# Fitting a nanobody to the ferredoxin-type protein NapF

This site on NapF, a ferredoxin-type protein from Pseudomonadota, mixes nonpolar side chains with charged ones, many of them acidic. A binder has to cover the nonpolar surface without stripping water from charges it cannot pair. Every structure and outcome here is a computational prediction, with no experimental measurement behind it.

Target sequence: MQFLRGDFNGKETPLRPPWAIAESLFTEICTNCGECISHCPTHIIKSARANFPVIDFSSGECLFCEQCVDVCKPQALLKSRAETPWAIKASINETTCIAYQGVECRSCFDPCEARAIQMPPRLGGISVPVLNSNDCTGCGACFSLCPVQAITMKHLSAIQ

Starting nanobody: EVQLVESGGGLVQPGGSLRLSCAASGFTFSGYYMSWVRQAPGKGLEWIGRIYRHGITIYNPSLKSLVTISRDNSKNTLYLQMNSLRAEDTATYYCARDIRPYGLRDFDSYIWGQGTTVTVSS

Predicted complex (target, then binder):
Amino acid sequence: MQFLRGDFNGKETPLRPPWAIAESLFTEICTNCGECISHCPTHIIKSARANFPVIDFSSGECLFCEQCVDVCKPQALLKSRAETPWAIKASINETTCIAYQGVECRSCFDPCEARAIQMPPRLGGISVPVLNSNDCTGCGACFSLCPVQAITMKHLSAIQ
Amino acid sequence: EVQLVESGGGLVQPGGSLRLSCAASGFTFSGYYMSWVRQAPGKGLEWIGRIYRHGITIYNPSLKSLVTISRDNSKNTLYLQMNSLRAEDTATYYCARDIRPYGLRDFDSYIWGQGTTVTVSS
Repeated sequence: MQFLRGDFNGKETPLRPPWAIAESLFTEICTNCGECISHCPTHIIKSARANFPVIDFSSGECLFCEQCVDVCKPQALLKSRAETPWAIKASINETTCIAYQGVECRSCFDPCEARAIQMPPRLGGISVPVLNSNDCTGCGACFSLCPVQAITMKHLSAIQ
Repeated sequence: EVQLVESGGGLVQPGGSLRLSCAASGFTFSGYYMSWVRQAPGKGLEWIGRIYRHGITIYNPSLKSLVTISRDNSKNTLYLQMNSLRAEDTATYYCARDIRPYGLRDFDSYIWGQGTTVTVSS
């Protein structure tokens, strides 16, 4: 399966629930049953275009609890032992981030369980968040807590 | 140094209840997932459940009706409430700091407590 299949209209691939099969197959296999939506404990799975599920991190974070996978009878969400849940990563817009403007803020650092966001000391200034994409799980905890919406959650489409 | 100390174990009659406690130190307790795991004599590890930093809990389906996990972040304490105990619930019960974002039963990454023994016997 080629990972190169993105949005042919220049739009990004929708953010599917964790452990989604390849997007070209996902829309063929998913039966739009809504079971993943109703079983998400943080309610971040929403119905979107053509009633396919998407992730909306504005309402919370992914706990990687596997409940959406467990209820997905057609196996459009399918966990293998070796697979990561998804290629979703956070990124910080330094222009928008108030820590980069000199305002003390730890809102994205404190919830980062993967420790992908660090706040190293800075000479003469307020520490700013530094995100290591390689360590990021894409859980979205930082997104919902950012007071100025400086966090973006995207697929690593640049992999291709 | 991260330390987890379980307490509240002991002998209990079948049908009884116990609440186990896990006192945590050496880390920012409120920022971590926490899990309970048990090991019956001569058996492997059995994951009981996980509690997330916001109090959401996920349980082993086979144990869900028997247990309740809670946390008190102001006291750095994790709890396991067990009800309607049976002889097969006899085990050593461990709390663990659980840092894996996925892989709920991947015990290799856990930092373990010392364990507390529960014996269910008449």

At the start, the binder's CDR1 lays Y33 against target E113. In CDR2, Y52 and I56 meet target L63, I58 meets target C65, and R53 forms a salt bridge with target E61. In CDR3, P101 and Y102 cover target F64 and T137, while L104 touches target C65. All mutations are in the binder.

## 1. Y52I/P101M

Versus the starting design, the Y52I/P101M variant is predicted to be the weaker binder. Y52 originally rests on target L63 and hydrogen-bonds to its backbone, while P101 lies against target F64 and T137. Isoleucine cannot make that side-chain bond, and methionine lacks proline's rigidity. The variant has no reliable pose, and neither mutation can be blamed alone. Both are dropped.

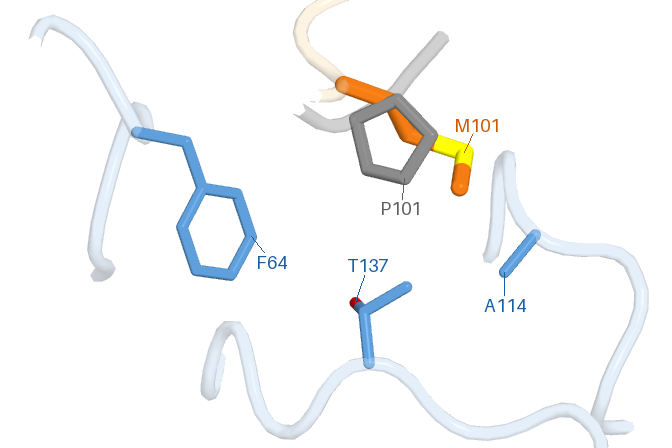
P101M near target F64, A114 and T137, with the old side chain gray, the new one orange and the target's residues blue. Throughout, dashed lines are the polar contacts of just the one model drawn; the text goes by what most predictions agree on, which may be fewer bonds.

## 2. Y52V

Relative to the starting design, Y52V weakens the predicted association. Valine keeps a nonpolar side chain in CDR2 but gives up tyrosine's ring and hydroxyl. Its placement is uncertain, though it may simply be too short to replace the contacts with target L63. Y52 stays.

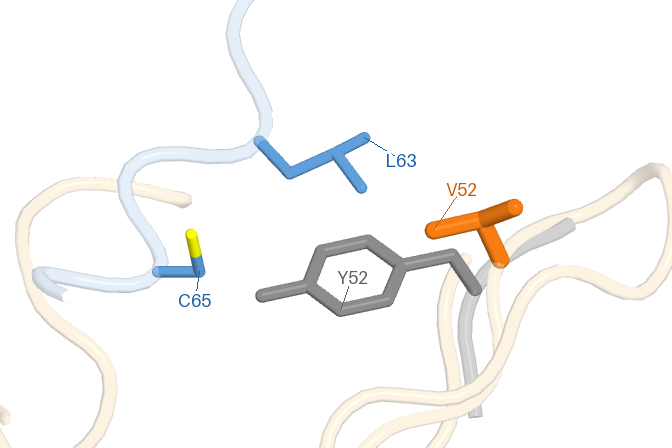
Y52V beside target L63 and C65.

## 3. P101W

The prediction for P101W is a probable loss in affinity against the starting design. Proline restrains the CDR3 backbone and fits compactly against target F64 and T137. Tryptophan offers more surface but could crowd this spot or reshape the loop; without a dependable pose, that remains an inference. P101 stays.

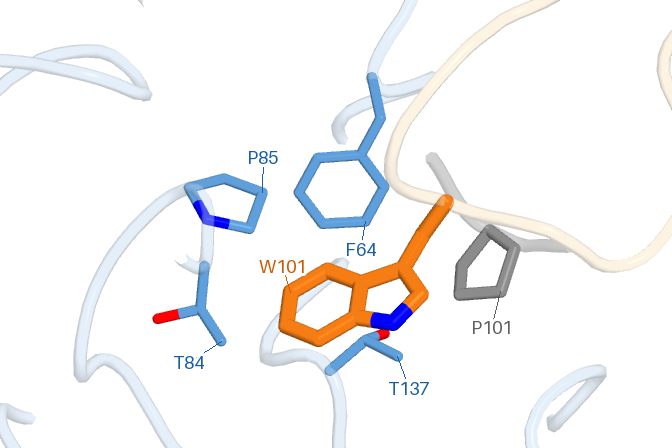
P101W with target F64, T84, P85 and T137.

## 4. Y52F

Given Y52F, predicted binding drops below that of the starting design. Phenylalanine keeps the ring and removes only the hydroxyl, which makes this an informative comparison. The new contacts cannot be assigned, but the result suggests that the hydroxyl, which bonds to the backbone of target L63, helps seat CDR2. Tyrosine is retained.

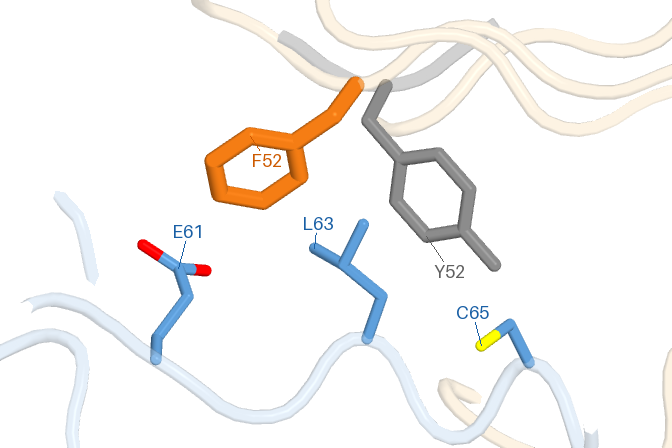
Y52F with target E61, L63 and C65.

## 5. H54D/I58L/P101Y

Versus the starting design, H54D/I58L/P101Y is expected to be the weaker binder. H54 only grazes target E61, and aspartate could bring charge repulsion there. I58L reshapes a side chain resting on target C65, while P101Y again trades proline for an aromatic residue. No trustworthy pose emerges, the three effects cannot be separated, and the variant is set aside.

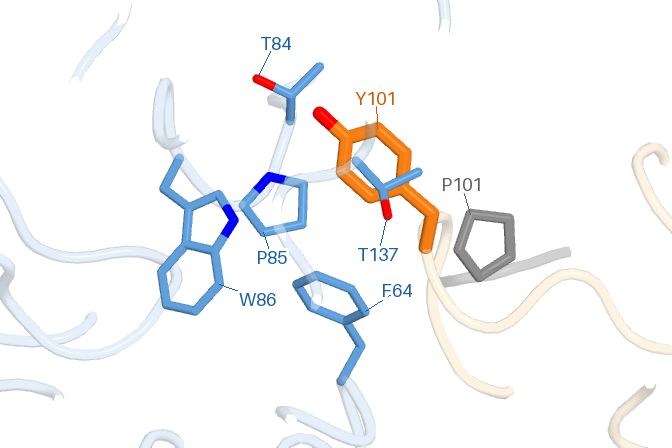
P101Y among target F64, T84, P85, W86 and T137.

## 6. Y32R/Y33R/Y52P

Relative to the starting design, Y32R/Y33R/Y52P weakens the modelled association. Y32 skims target E113 and R115, and Y33 lies on that same glutamate, so arginines would face both kinds of charge. Proline also removes the ring and hydroxyl that meet target L63, which might be enough to explain the loss. The binding geometry is unresolved, and none of the mutations is kept.

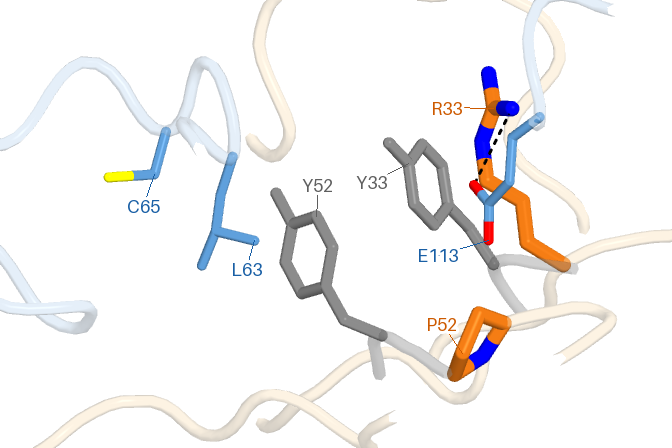
Y33R and Y52P with target L63, C65 and E113.

## 7. Y32H

For Y32H, the prediction is a probable gain in affinity over the starting design. Tyrosine makes only glancing contact with target E113 and R115, and histidine makes no lasting contact at all. Elsewhere, binder R105 gains a salt bridge to target E66. The local contacts do not explain the gain, which may be indirect. This variant becomes the best design so far.

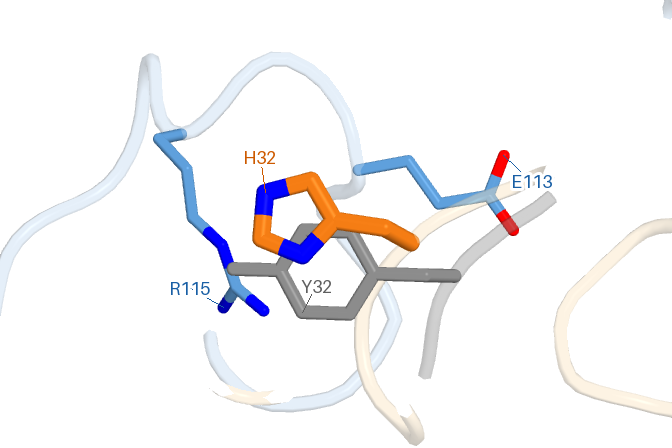
Y32H near target E113 and R115.

## 8. G31S/Y52F/S109N

With G31S/Y52F/S109N, computed binding drops far below that of the best design so far. Beforehand, G31 only brushes target E113 and R115, and S109 in CDR3 has no steady partner; afterwards, the binder cannot be placed reliably. Y52F, already unfavorable alone, is a likely contributor, though the other mutations may add to the loss. All three are discarded.

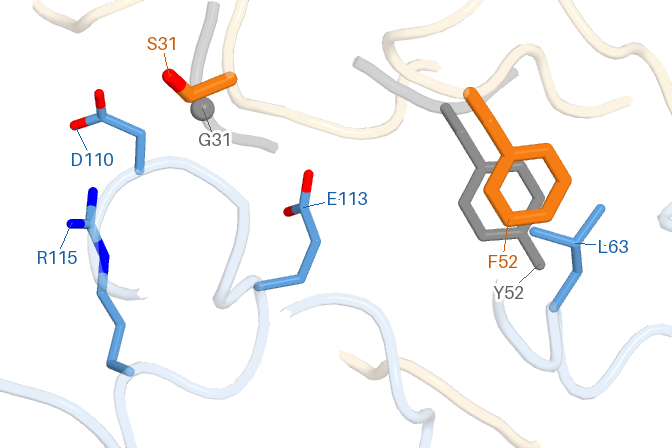
Y52F and G31S with target L63, D110, E113 and R115.

## 9. Y33F

Versus the best design so far, Y33F is predicted to be about an equally good binder. Either ring rests against target E113, so this hydroxyl, unlike that of Y52, seems dispensable. The salt bridge from binder R105 to target E66 disappears without an evident cost. The mutation is not carried forward.

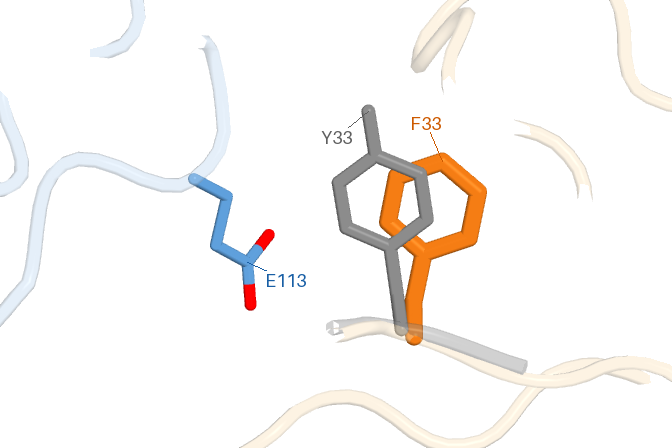
Y33F against target E113.

## 10. H54I/Y102W

Relative to the best design so far, H54I/Y102W greatly strengthens the predicted association. H54 has no steady partner at this stage, whereas I54 lies against target E61. W102 covers the same largely nonpolar patch as tyrosine: target W19, F64, T84, P85 and T137. The backbone of binder G103 gains a hydrogen bond to target E66, while binder R105 loses its salt bridge there.

Better packing in either loop could account for the gain, and this variant cannot tell them apart. Both mutations are carried forward.

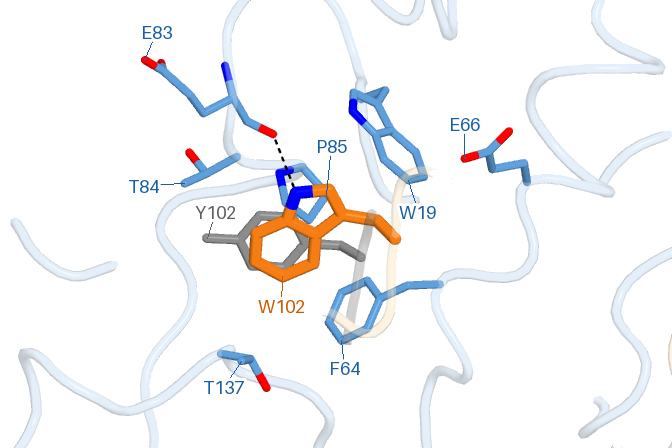
Y102W with target W19, F64, E66, T84, P85 and T137.

## 11. Y33G

Y33G is computed to bring a gain in affinity over the best design so far. By now the Y33 ring hardly reaches target E113, and glycine instead hydrogen-bonds to it through the backbone. Binder R50 takes over a salt bridge to E113 from binder R53. Y52 also gains contact with target C65, while I54 leaves target E61.

Removing the ring plausibly gives the glutamate access to better polar partners, so a smaller residue can make the more useful contact. G33 is kept.

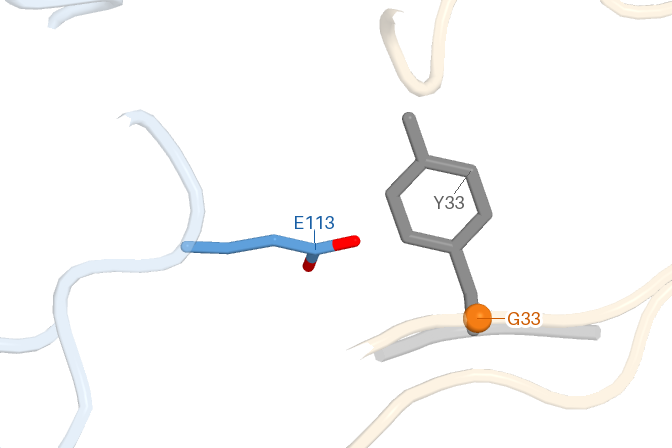
Y33G beside target E113.

## 12. R53M/R105Y

Given R53M/R105Y, predicted binding drops relative to the best design so far. R53 pairs with target E61 and hydrogen-bonds to the backbone of target P111. Methionine touches target P111 and E113 but supplies neither polar interaction. R105 has no steady contact here, and Y105 only grazes target E66.

Binder G31 and Y52 gain hydrogen bonds, while CDR2 loses packing on target P41, C65 and Q67. Losing R53's polar contacts is a plausible cause, although it is not isolated. Both arginines stay.

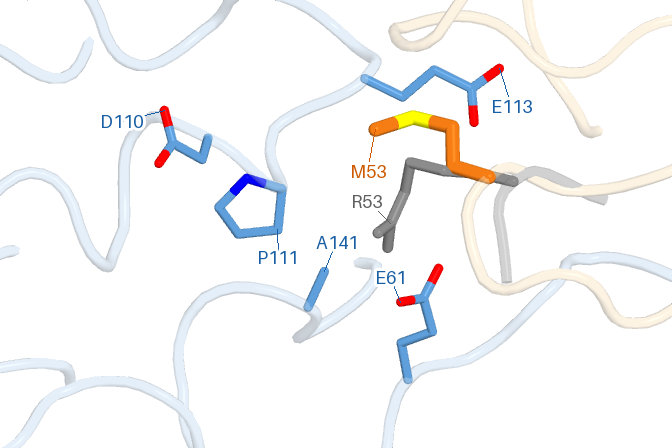
R53M with target E61, D110, P111, E113 and A141.

## 13. G31R/W102Y

Versus the best design so far, G31R/W102Y is expected to bind about equally well. Where glycine scarcely touches the target, R31 lies against target F109 and D110 and hydrogen-bonds to their backbone, but it also approaches the like charge of target R115. Y102 covers much the same patch as tryptophan, without the backbone hydrogen bond to target K79. Gains and losses may cancel, or both mutations may matter little. Neither is kept.

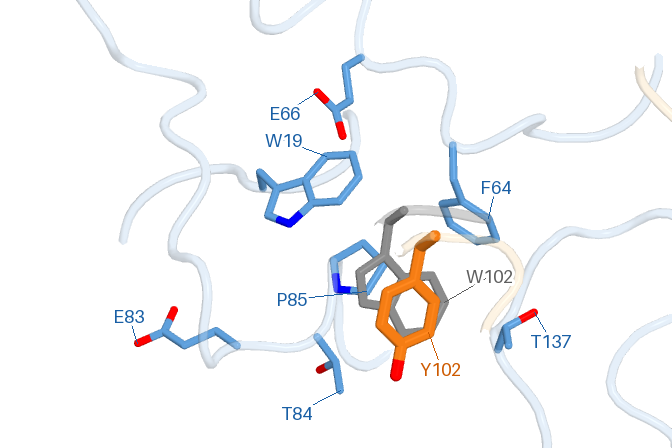
W102Y with target W19, F64, T84, P85 and T137.

## 14. T57I

Relative to the best design so far, T57I leaves the modelled association essentially unchanged. Position 57 sits between two CDR2 residues that touch the target, yet neither threonine nor isoleucine makes a lasting contact there. Being in a binding loop does not put a side chain in the interface. The variant is not adopted.

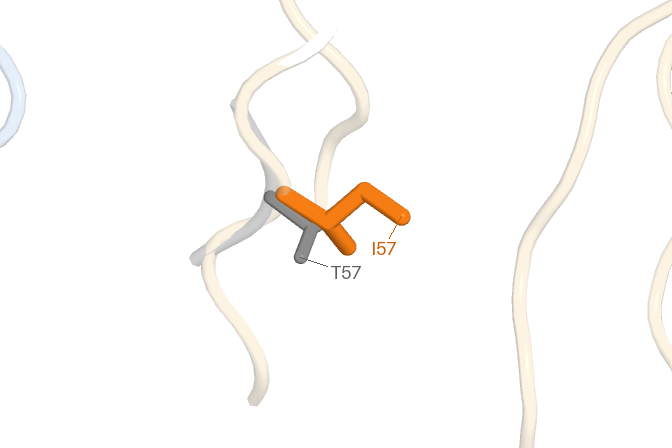
T57I, with no target residue close enough to be drawn.

## 15. T57I/W102V/S109N

The prediction for T57I/W102V/S109N is a probable gain in affinity over the best design so far. Valine keeps contact with target F64, P85 and T137 but gives up target W19 and the backbone bond to target K79. Positions 57 and 109 have no steady target contact before or after.

Nearby, binder R100 gains a hydrogen bond to the backbone of target D135, and P101 shifts from target F64 toward E113 and A114. In CDR2, I58 leaves target C65. CDR3 may be settling into a better fit, but no single mutation can take the credit. All three are carried forward.

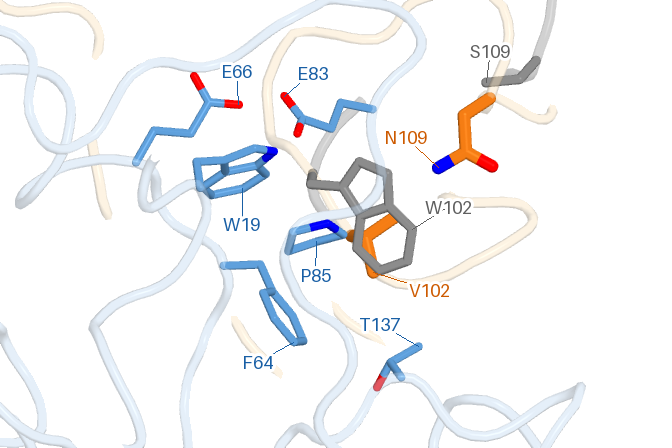
W102V and S109N with target W19, F64, P85 and T137.

## 16. Y52L

With Y52L, predicted binding drops steeply from that of the best design so far. Y52 now lies across target L63 and C65, and the leucine variant yields no reliable pose. Hydrophobicity alone appears insufficient: since valine and phenylalanine also fare worse, the site probably favors tyrosine's combination of ring, reach and hydroxyl. Y52 stays.

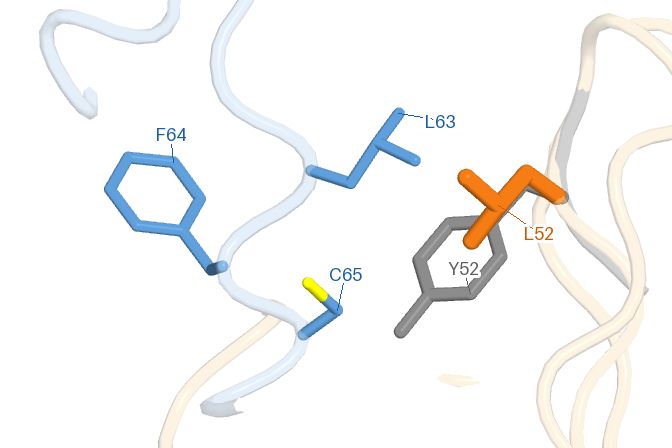
Y52L laid onto the earlier design's pose, with target L63, F64 and C65.

## 17. V102Y

Versus the best design so far, V102Y is computed to be a similarly good binder. Tyrosine retains target F64, P85 and T137 and adds T84, while binder R100 loses its bond to target D135. Extra bulk brings no clear benefit, but the tie also cautions against crediting the previous gain to valine's small size. V102 stays.

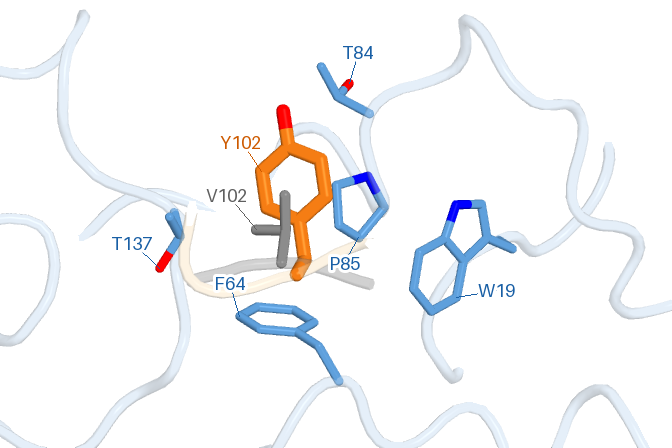
V102Y with target W19, F64, T84, P85 and T137.

## 18. D108W

Relative to the best design so far, D108W makes no real difference to the predicted association. D108 in CDR3 forms a salt bridge with target R81, whereas tryptophan finds no steady partner. The bridge may contribute little overall, as often happens when water competes for both charges. The mutation is not kept.

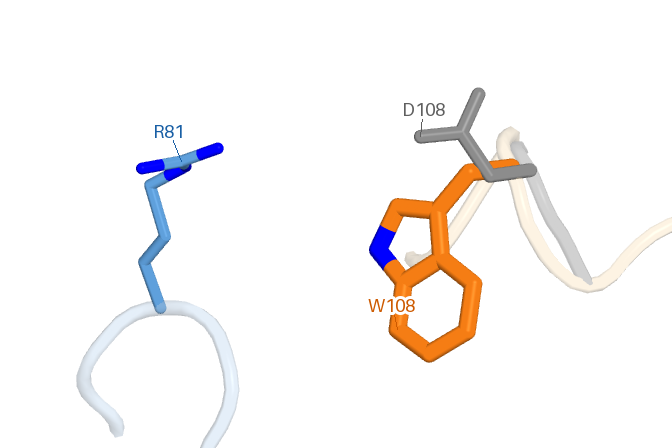
D108W near target R81.

## What NapF wants from a binder

The best design overall is variant 15, which carries Y32H/Y33G/H54I/T57I/Y102V/S109N relative to the start. It is predicted to bind far better than the starting nanobody, and its interface is modelled with confidence.

Final sequence: EVQLVESGGGLVQPGGSLRLSCAASGFTFSGHGMSWVRQAPGKGLEWIGRIYRIGIIIYNPSLKSLVTISRDNSKNTLYLQMNSLRAEDTATYYCARDIRPVGLRDFDNYIWGQGTTVTVSS

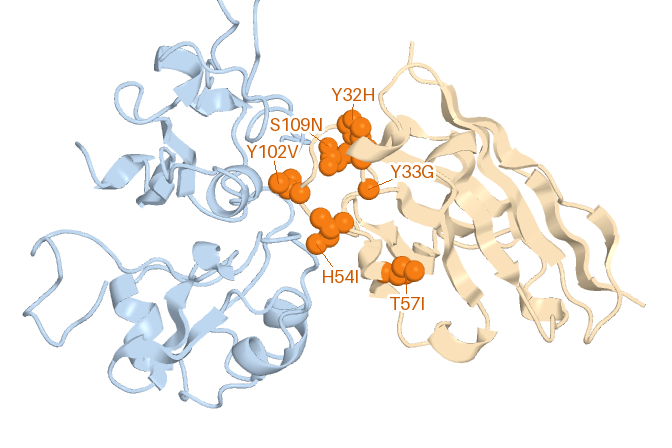
The final complex, with the target pale blue, the binder pale orange and the side chains that differ from the start as orange spheres.

In CDR2, the predictions favor tyrosine at position 52, against target L63 and C65. Isoleucines at 54, 56 and 58 extend the packing over target P41, L63 and Q67. For the acidic surface, the favored design supplies arginines: R53 meets target E61, R50 meets target E113, and R105 meets target E66 and D70, although its pairing comes and goes. In CDR1, histidine is favored over tyrosine at 32, and glycine at 33 offers its backbone to target E113.

In CDR3, the predictions favor proline at 101, followed by a side chain that covers target F64, P85 and T137; valine, tyrosine and tryptophan all serve. They argue against replacing Y52 or putting a bulky residue at 101 and, less directly, against removing R53's charge. Adding hydrophobic bulk where it finds no partner, as at 57 or 108, brings no predicted benefit on its own.